The starting design was a 113-residue nanobody, modelled against a largely helical face of a DUF4375 domain-containing protein from Desulfosarcina. Every structure and binding effect described here was computed, not measured.

Target sequence: MSDTENTDNDVPRAGEQLFQFAIDRGDMNTILDRLPFDVPEKRVALEYEIQILRIISVGWAIAFFLGDSALKAPLGQQFWEHVRAFSETLSSSASLTVGTDIDYFDILKQRLDYYVAALDSAEGIDQPALAIGPAFAGVCGDRDDACTILAGSKMFVHTIDAVREYLGPAVTVEG

Starting nanobody: QVQLQESGGGLVQPGGSLRLSCAASGTNSNSAYQGWYRQAPGKERELVASIFFNILKSYAESVEGRFTISRDNVKNTLYLQMNSLKPEDTAMYYCRDYISRSWGQGTQVTVSS

Here is the predicted structure of the unmutated complex.
Amino acid sequence: MSDTENTDNDVPRAGEQLFQFAIDRGDMNTILDRLPFDVPEKRVALEYEIQILRIISVGWAIAFFLGDSALKAPLGQQFWEHVRAFSETLSSSASLTVGTDIDYFDILKQRLDYYVAALDSAEGIDQPALAIGPAFAGVCGDRDDACTILAGSKMFVHTIDAVREYLGPAVTVEG
Amino acid sequence: QVQLQESGGGLVQPGGSLRLSCAASGTNSNSAYQGWYRQAPGKERELVASIFFNILKSYAESVEGRFTISRDNVKNTLYLQMNSLKPEDTAMYYCRDYISRSWGQGTQVTVSS
Repeated sequence: MSDTENTDNDVPRAGEQLFQFAIDRGDMNTILDRLPFDVPEKRVALEYEIQILRIISVGWAIAFFLGDSALKAPLGQQFWEHVRAFSETLSSSASLTVGTDIDYFDILKQRLDYYVAALDSAEGIDQPALAIGPAFAGVCGDRDDACTILAGSKMFVHTIDAVREYLGPAVTVEG
Repeated sequence: QVQLQESGGGLVQPGGSLRLSCAASGTNSNSAYQGWYRQAPGKERELVASIFFNILKSYAESVEGRFTISRDNVKNTLYLQMNSLKPEDTAMYYCRDYISRSWGQGTQVTVSS
């Protein structure tokens, strides 16, 4: 008798929940607070770039873990549509505050190409976190800084693990 | 595995247009994370355009405004519409699937008077 069990398996709700996870700042604060960064003015730039990395990591995990699932395209589209709307809000707020046009979505596109290239490298194929950490440090201007590398790697790994758990039964294991 | 097959290349005059296609088949062929690359003789392969979930589309500066990337999810086919072609666009063009890590065989585009 459970015709309603349940479950409200609906793609728009899942896309919104993944989006809310992508923009949540808790993990970012935990990671950045626990590393011995000693230049306070770099914190704002680190928060900016690690937030972008988290959004991109959620999107990549959707594409990677859903395999041939019929959910992949509609879920990814819902997720990125939420990101696009969010980006428009951020760009509008920045324009009103600083008086210059900032296109956050264009920055996301540039960073997505950049991180996908890192994941597509020989090292990224074998050990994705080891490619992402240095890539993150590169966009932060601290290419060889161990704390910055570790922050990027930690954010990527924590994010893709959480998305995999959230997707649960829909995950397709690649051999 | 995923198989990618490009088509639509050819010889065209400067200012002309071509439309490249990349048909995907096989397991995990619905990647949604794809791109077009090109490689001229003696040069490294370079990214021309990328598309992610039909939402994010990016272009190399040299082709911005002239090329358009798109995807037909029903046909599982990636497209590159190339307008206002220039001799420097002459190259072998490849499609890339970022999730399956597959390349197509390439299709030649030659822009010459």

Numbering runs sequentially along each chain, with no antibody scheme. In CDR1, binder Y33 hydrogen-bonded to the backbone of target G59 and W60. CDR2 laid F52, F53, I55 and L56 across a surface including the target's W80, F105 and L112, while binder S50 and S58 hydrogen-bonded to target D113. In CDR3, I99 rested against target W60, A63 and F64, and binder R96 formed a salt bridge with target D120.

Making A32V+I55V+L56V in this binder raised predicted binding. V32 reached target K72 and A73, which alanine had not steadily touched. V55 added packing on target E81 and a backbone hydrogen bond to R84, while V56 kept leucine's partners. The valines may have seated the loops more snugly, though none could be credited alone. This became the current lead.

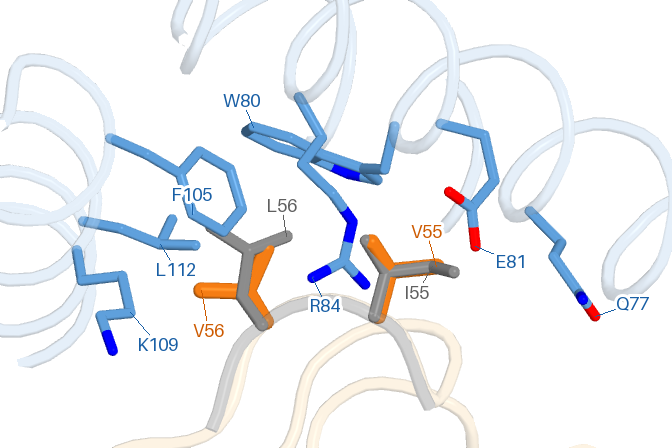
I55V and L56V near target W80, E81, R84 and F105, with old side chains gray, new ones orange and target residues blue. Dashes in these pictures mark polar contacts in a single prediction; a bond that most other predictions lack is treated as absent in the text.

The S58T+R96S+I99V change seemed to hurt predicted binding badly. T58 kept the hydrogen bond to target D113, but S96 lost the salt bridge to D120, and the shorter V99 only grazed target A63. A new bridge from binder R101 to target D120 apparently could not compensate.

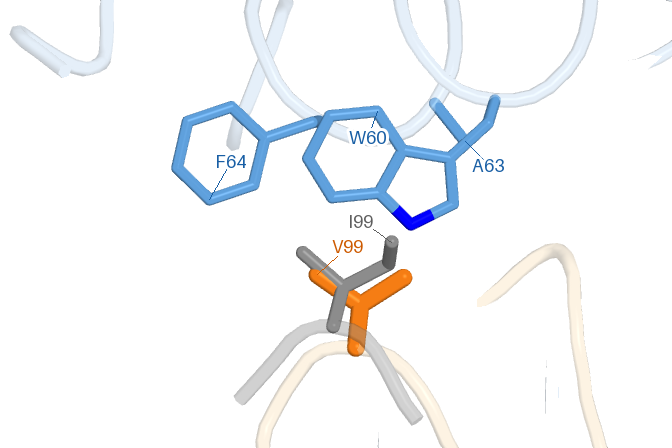
I99V beside target W60, A63 and F64.

The N28G+S58Y variant was predicted to associate far less readily than the current lead. G28 preserved the backbone hydrogen bond to target D68, but Y58 lost serine's bond to target D113. Binder Y33, though unchanged, also lost both bonds to the target backbone, suggesting a wider shift in fit.

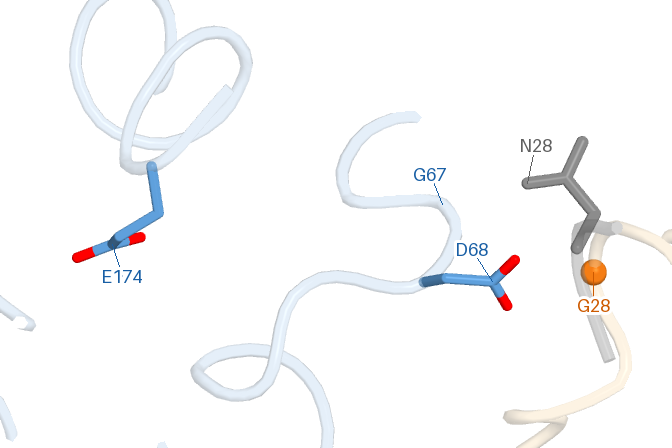
N28G beside target G67, D68 and E174.

N28D+V55I likely made a much looser binder, by the prediction. D28 put a negative charge near target D68, while I55 kept valine's contacts. Binder Y33 again lost its hydrogen bonds, which may have mattered more than the charge repulsion.

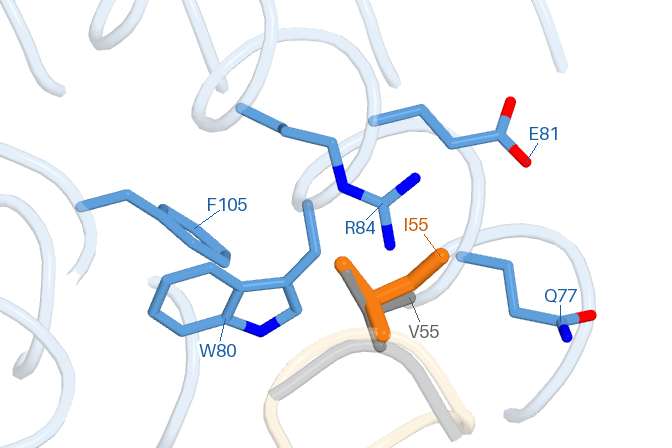
V55I beside target Q77, W80, E81 and R84.

Modelling F52Y+Y98F suggested better binding. Y52 still packed against target L112 and V116, and its added hydroxyl offered a hydrogen bond to D113, plausibly a good match for a greasy patch with an acidic edge. F98 stayed on target V116, and binder R101 gained a salt bridge to target D120. Both mutations were carried forward.

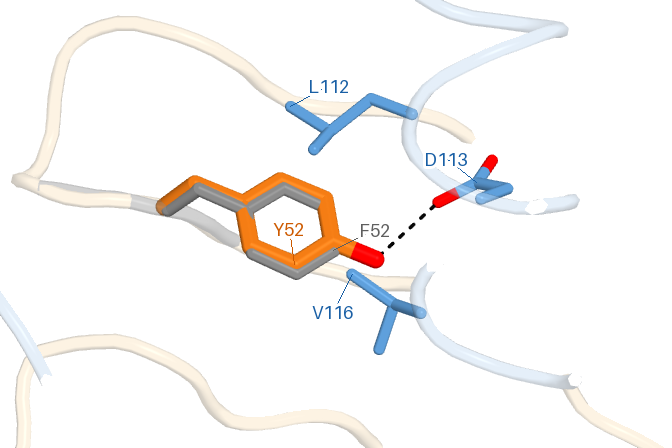
F52Y beside target L112, D113 and V116.

With S29L+Y52H in the binder, predicted binding fell sharply. L29 gained a backbone hydrogen bond to target D68, but H52 lost target V116 and D113, keeping only L112. Histidine was perhaps too short to do both of tyrosine's jobs.

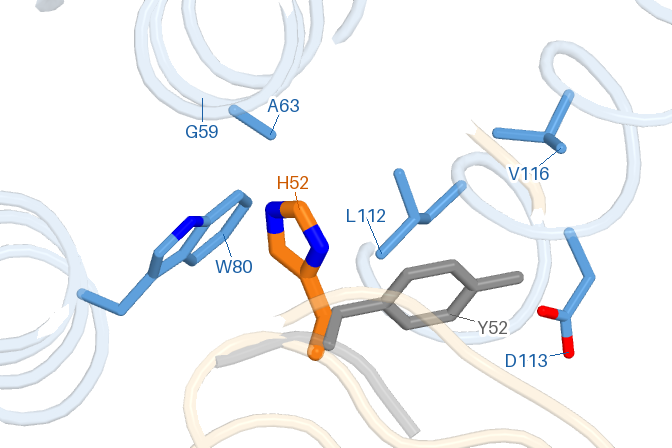
Y52H beside target W80, L112, D113 and V116.

The N30Y+V56Q+R96H change appeared very damaging in the prediction. No reliable pose emerged, so the new contacts were unknown. The mutations put at risk N30's hydrogen bond to target S69, V56's hydrophobic seat around target W80 and F105, and R96's salt bridge.

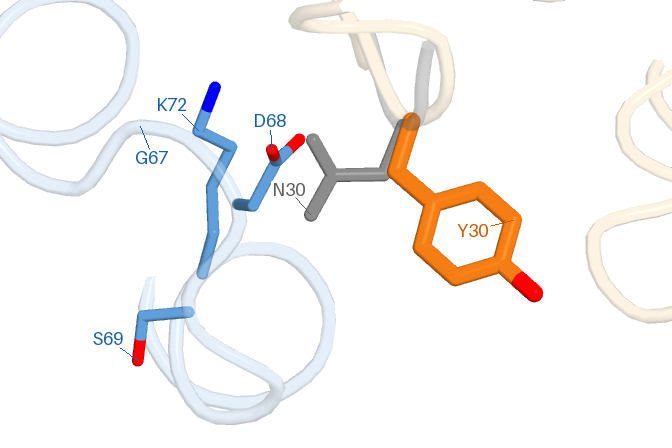
N30Y overlaid on the earlier design's pose, near target D68, S69 and K72.

Carrying N28F+Y52F+F98L, the nanobody was expected to associate much less readily. F28 added packing around target G67 and D68, and L98 stayed on target V116. However, F52 could not hydrogen-bond to target D113, and binder Y33 lost its bonds too. Extra packing seemed a poor substitute for those polar links.

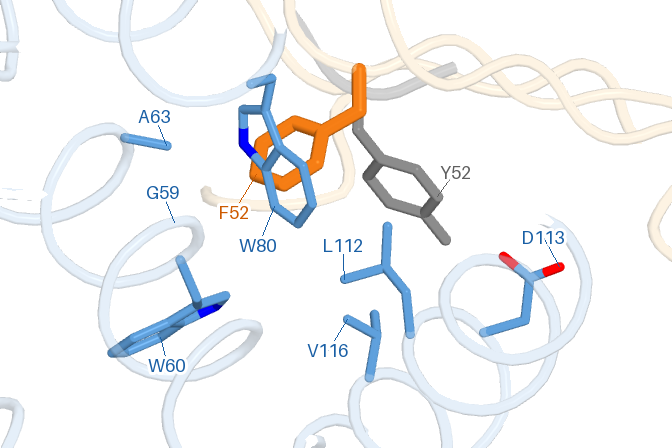
Y52F beside target G59, A63, W80, L112 and D113.

N54D+K57I likely made the binder tighter, as modelled. D54 brushed target Q77, where asparagine had made no lasting contact. I57 formed a backbone hydrogen bond to target K109, which the current lead's lysine had only skimmed. Removing positive charge near that target lysine may have helped. The pair joined the current lead.

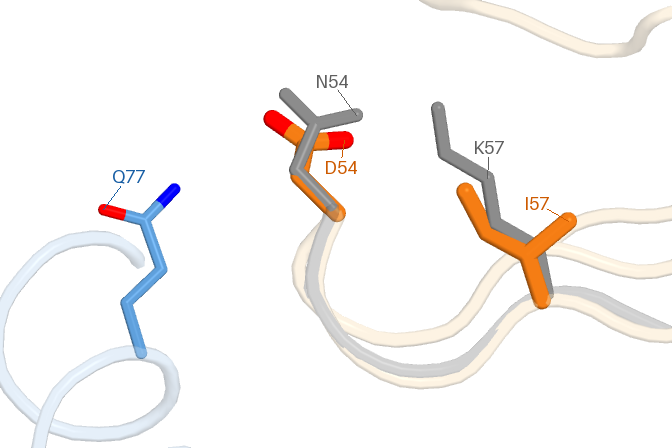
K57I and N54D, shown with target Q77.

Evaluating T27H+I99Y suggested poorer predicted binding. H27 lost threonine's faint touch on target D68, and binder S29 lost its backbone hydrogen bond there. Y99 kept target A63 and F64 but gave up W60, so the ring may have fitted this patch less well than isoleucine.

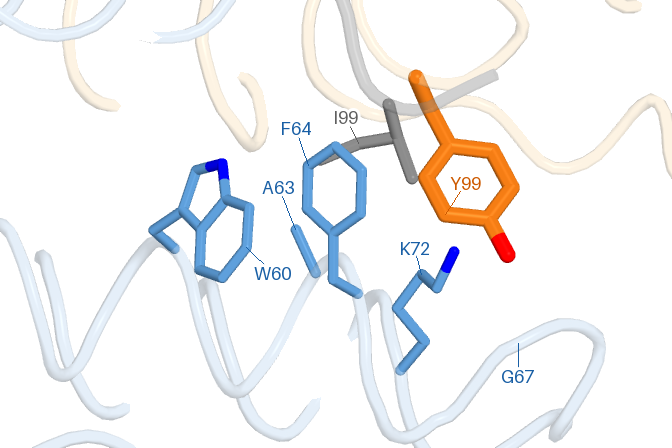
I99Y beside target W60, A63 and F64.

Introducing I57T+I99R sent predicted binding far down, and the variant could not be placed reliably on the target. I57 had bonded to target K109 through its backbone, which threonine could in principle also do. The likelier problem was a charged arginine where I99 had met target W60, A63 and F64.

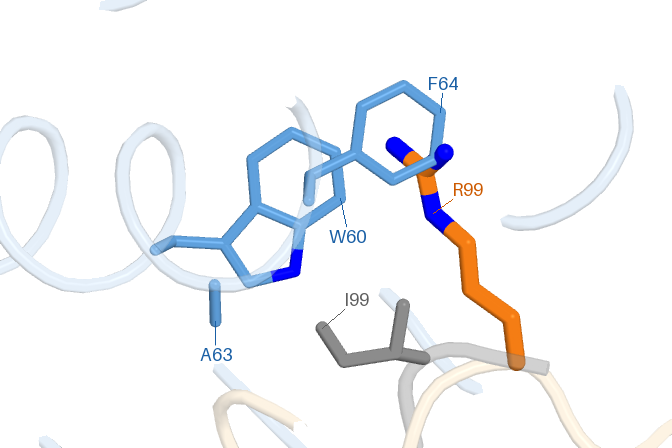
I99R overlaid on the earlier design's pose, near target W60, A63 and F64.

The Y33W+I99F+R101K change seemed to do substantial harm to computed binding. F99 retained isoleucine's partners, and K101 formed a salt bridge with target D120. But W33, bulkier and lacking a hydroxyl, kept only target V116, while binder S50 and Y52 lost their bonds to target D113. Tryptophan may have unsettled its neighbours.

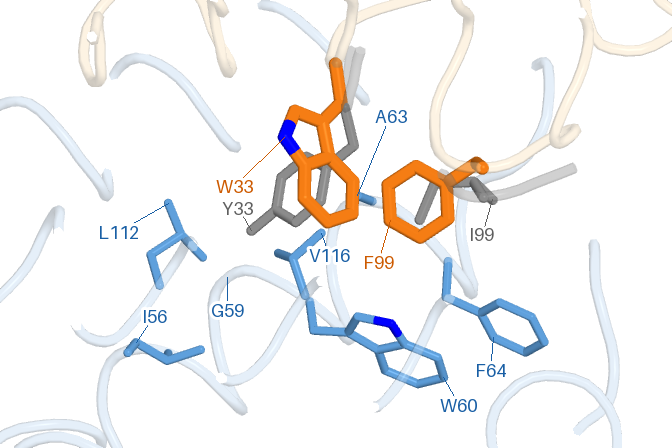
Y33W and I99F beside target G59, W60, A63, F64 and V116.

The N28Y+F53I+F98N variant associated less readily in the model. F53 had spread across target I62, A63, K72, A73, G76, Q77 and W80, whereas isoleucine reached only A73 and Q77. N98 lost target D120, and binder Y33 lost its hydrogen bonds. Y28's new packing on target G67 and D68 apparently fell short of covering these losses.

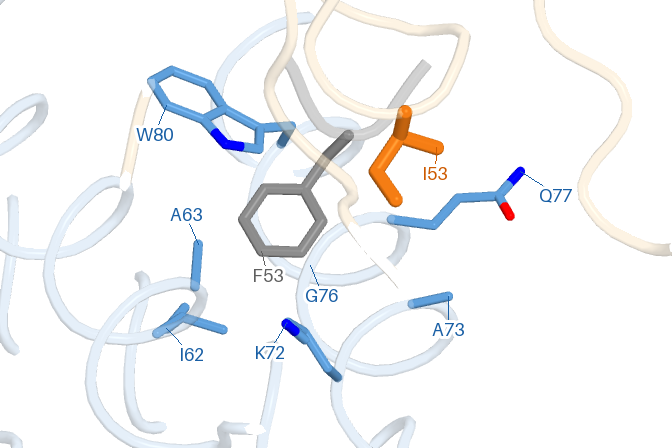
F53I beside target I62, A73, Q77 and W80.

T27Q+N30L left the binder neither clearly tighter nor looser in the prediction. Q27, like threonine, hardly met target D68. L30 turned glancing contacts into a backbone hydrogen bond to target D68 and packing on K72, without evident benefit. The current lead stayed in place.

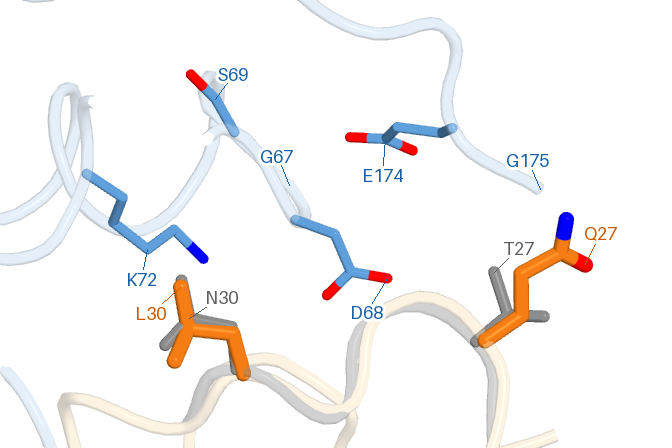
N30L and T27Q beside target G67, D68, S69 and K72.

Calculations on N30D+S58Y pointed to poorer binding. D30 gained a backbone hydrogen bond to target K72 but brought its charge close to target D68. Y58 traded the hydrogen bond to target D113 for packing on K109, Q110 and D113. Either the repulsion or the lost bond could have been responsible.

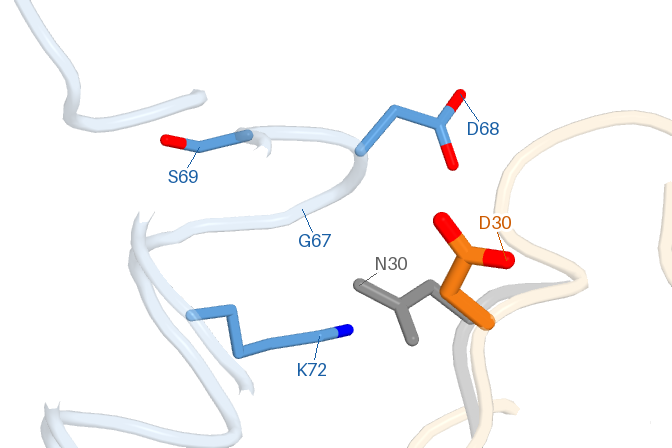
N30D beside target D68, S69 and K72.

When Y33F+Y52H went into the binder, predicted binding dropped steeply. Without its hydroxyl, F33 lost the bonds to target G59 and W60 and lay against L112 and V116. H52 hydrogen-bonded to target W80 instead of D113. The tyrosine hydroxyls looked valuable, although this trial could not separate them.

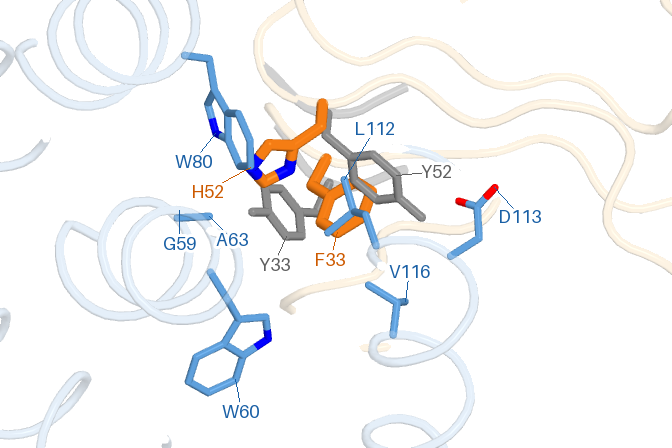
Y33F and Y52H beside target G59, W60, W80 and D113.

The N28D+S58H+R101Y change seemed to do little to predicted binding. D28 again sat near the like charge of target D68, while H58 kept the hydrogen bond to target D113 and added packing. Y101 lost arginine's bond to the backbone of target L119 but lay against D120 and I125. Gains and losses may have cancelled, and the mutations were not kept.

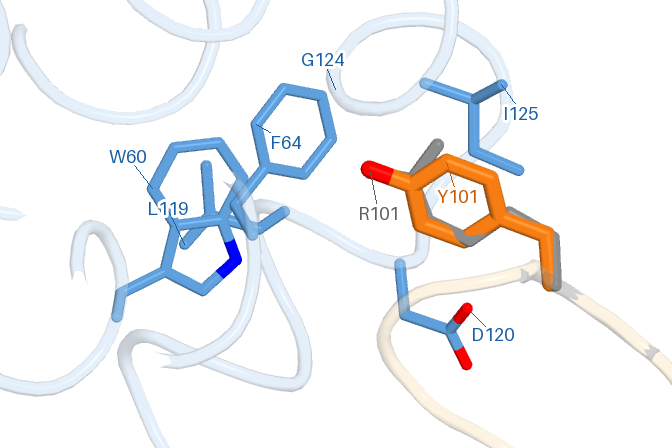
R101Y beside target L119, D120 and I125.

The Y33R+F98M+I99Y variant was computed to associate far less readily, with no trustworthy pose to explain why. Y33, F98 and I99 had together covered target W60, A63, F64 and V116, a hydrophobic surface that probably suited arginine poorly.

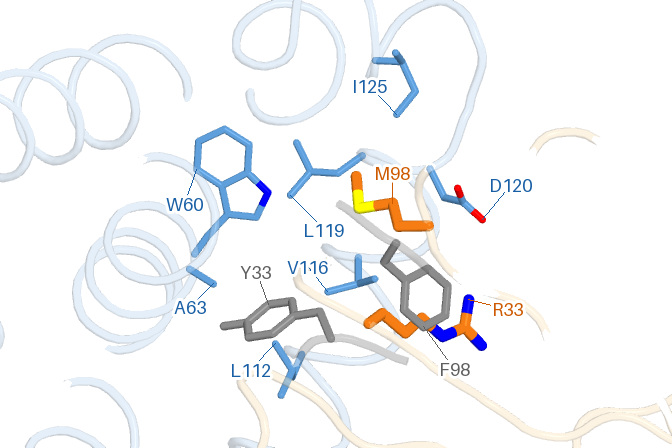
Y33R and F98M overlaid on the earlier design's pose, near target W60, A63, V116 and D120.

The best design overall was A32V+F52Y+N54D+I55V+L56V+K57I+Y98F, with a confidently modelled interface and far better predicted binding than the start.

Final nanobody: QVQLQESGGGLVQPGGSLRLSCAASGTNSNSVYQGWYRQAPGKERELVASIYFDVVISYAESVEGRFTISRDNVKNTLYLQMNSLKPEDTAMYYCRDFISRSWGQGTQVTVSS

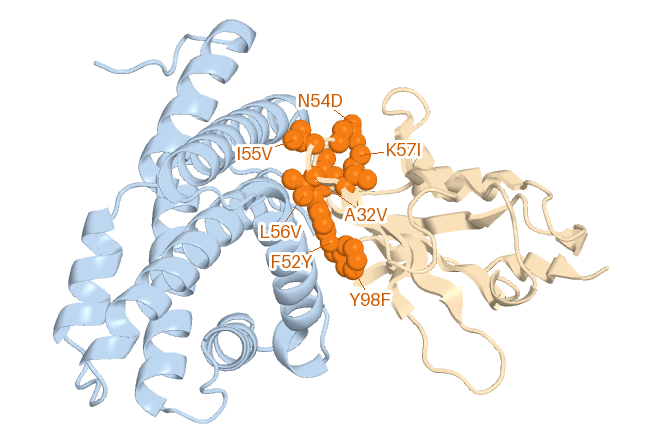
The final complex, with the target pale blue, the binder pale orange and side chains that differ from the start as orange spheres.

Because every trial combined mutations, the lessons for individual positions remained inferences. The predictions most consistently favored tyrosine at binder position 33, bonded to the backbone of target G59 and W60: every variant that lost those bonds fared worse. They also favored tyrosine at 52 and hydrogen-bond donors at 50 and 58 around target D113, plus arginine at 96 facing target D120.

For packing, they favored a broad phenylalanine at binder 53, compact valines at 32, 55 and 56, phenylalanine at 98, and isoleucine at 99 against target W60, A63 and F64. Aspartate at binder 54 with an uncharged residue at 57 also did well. Extra contacts with the target's D68 loop brought no clear reward. The changes to avoid were histidine at binder 52, tyrosine at 58, charged or strongly polar side chains on the hydrophobic patches, and anything that pulled binder Y33 off the target backbone.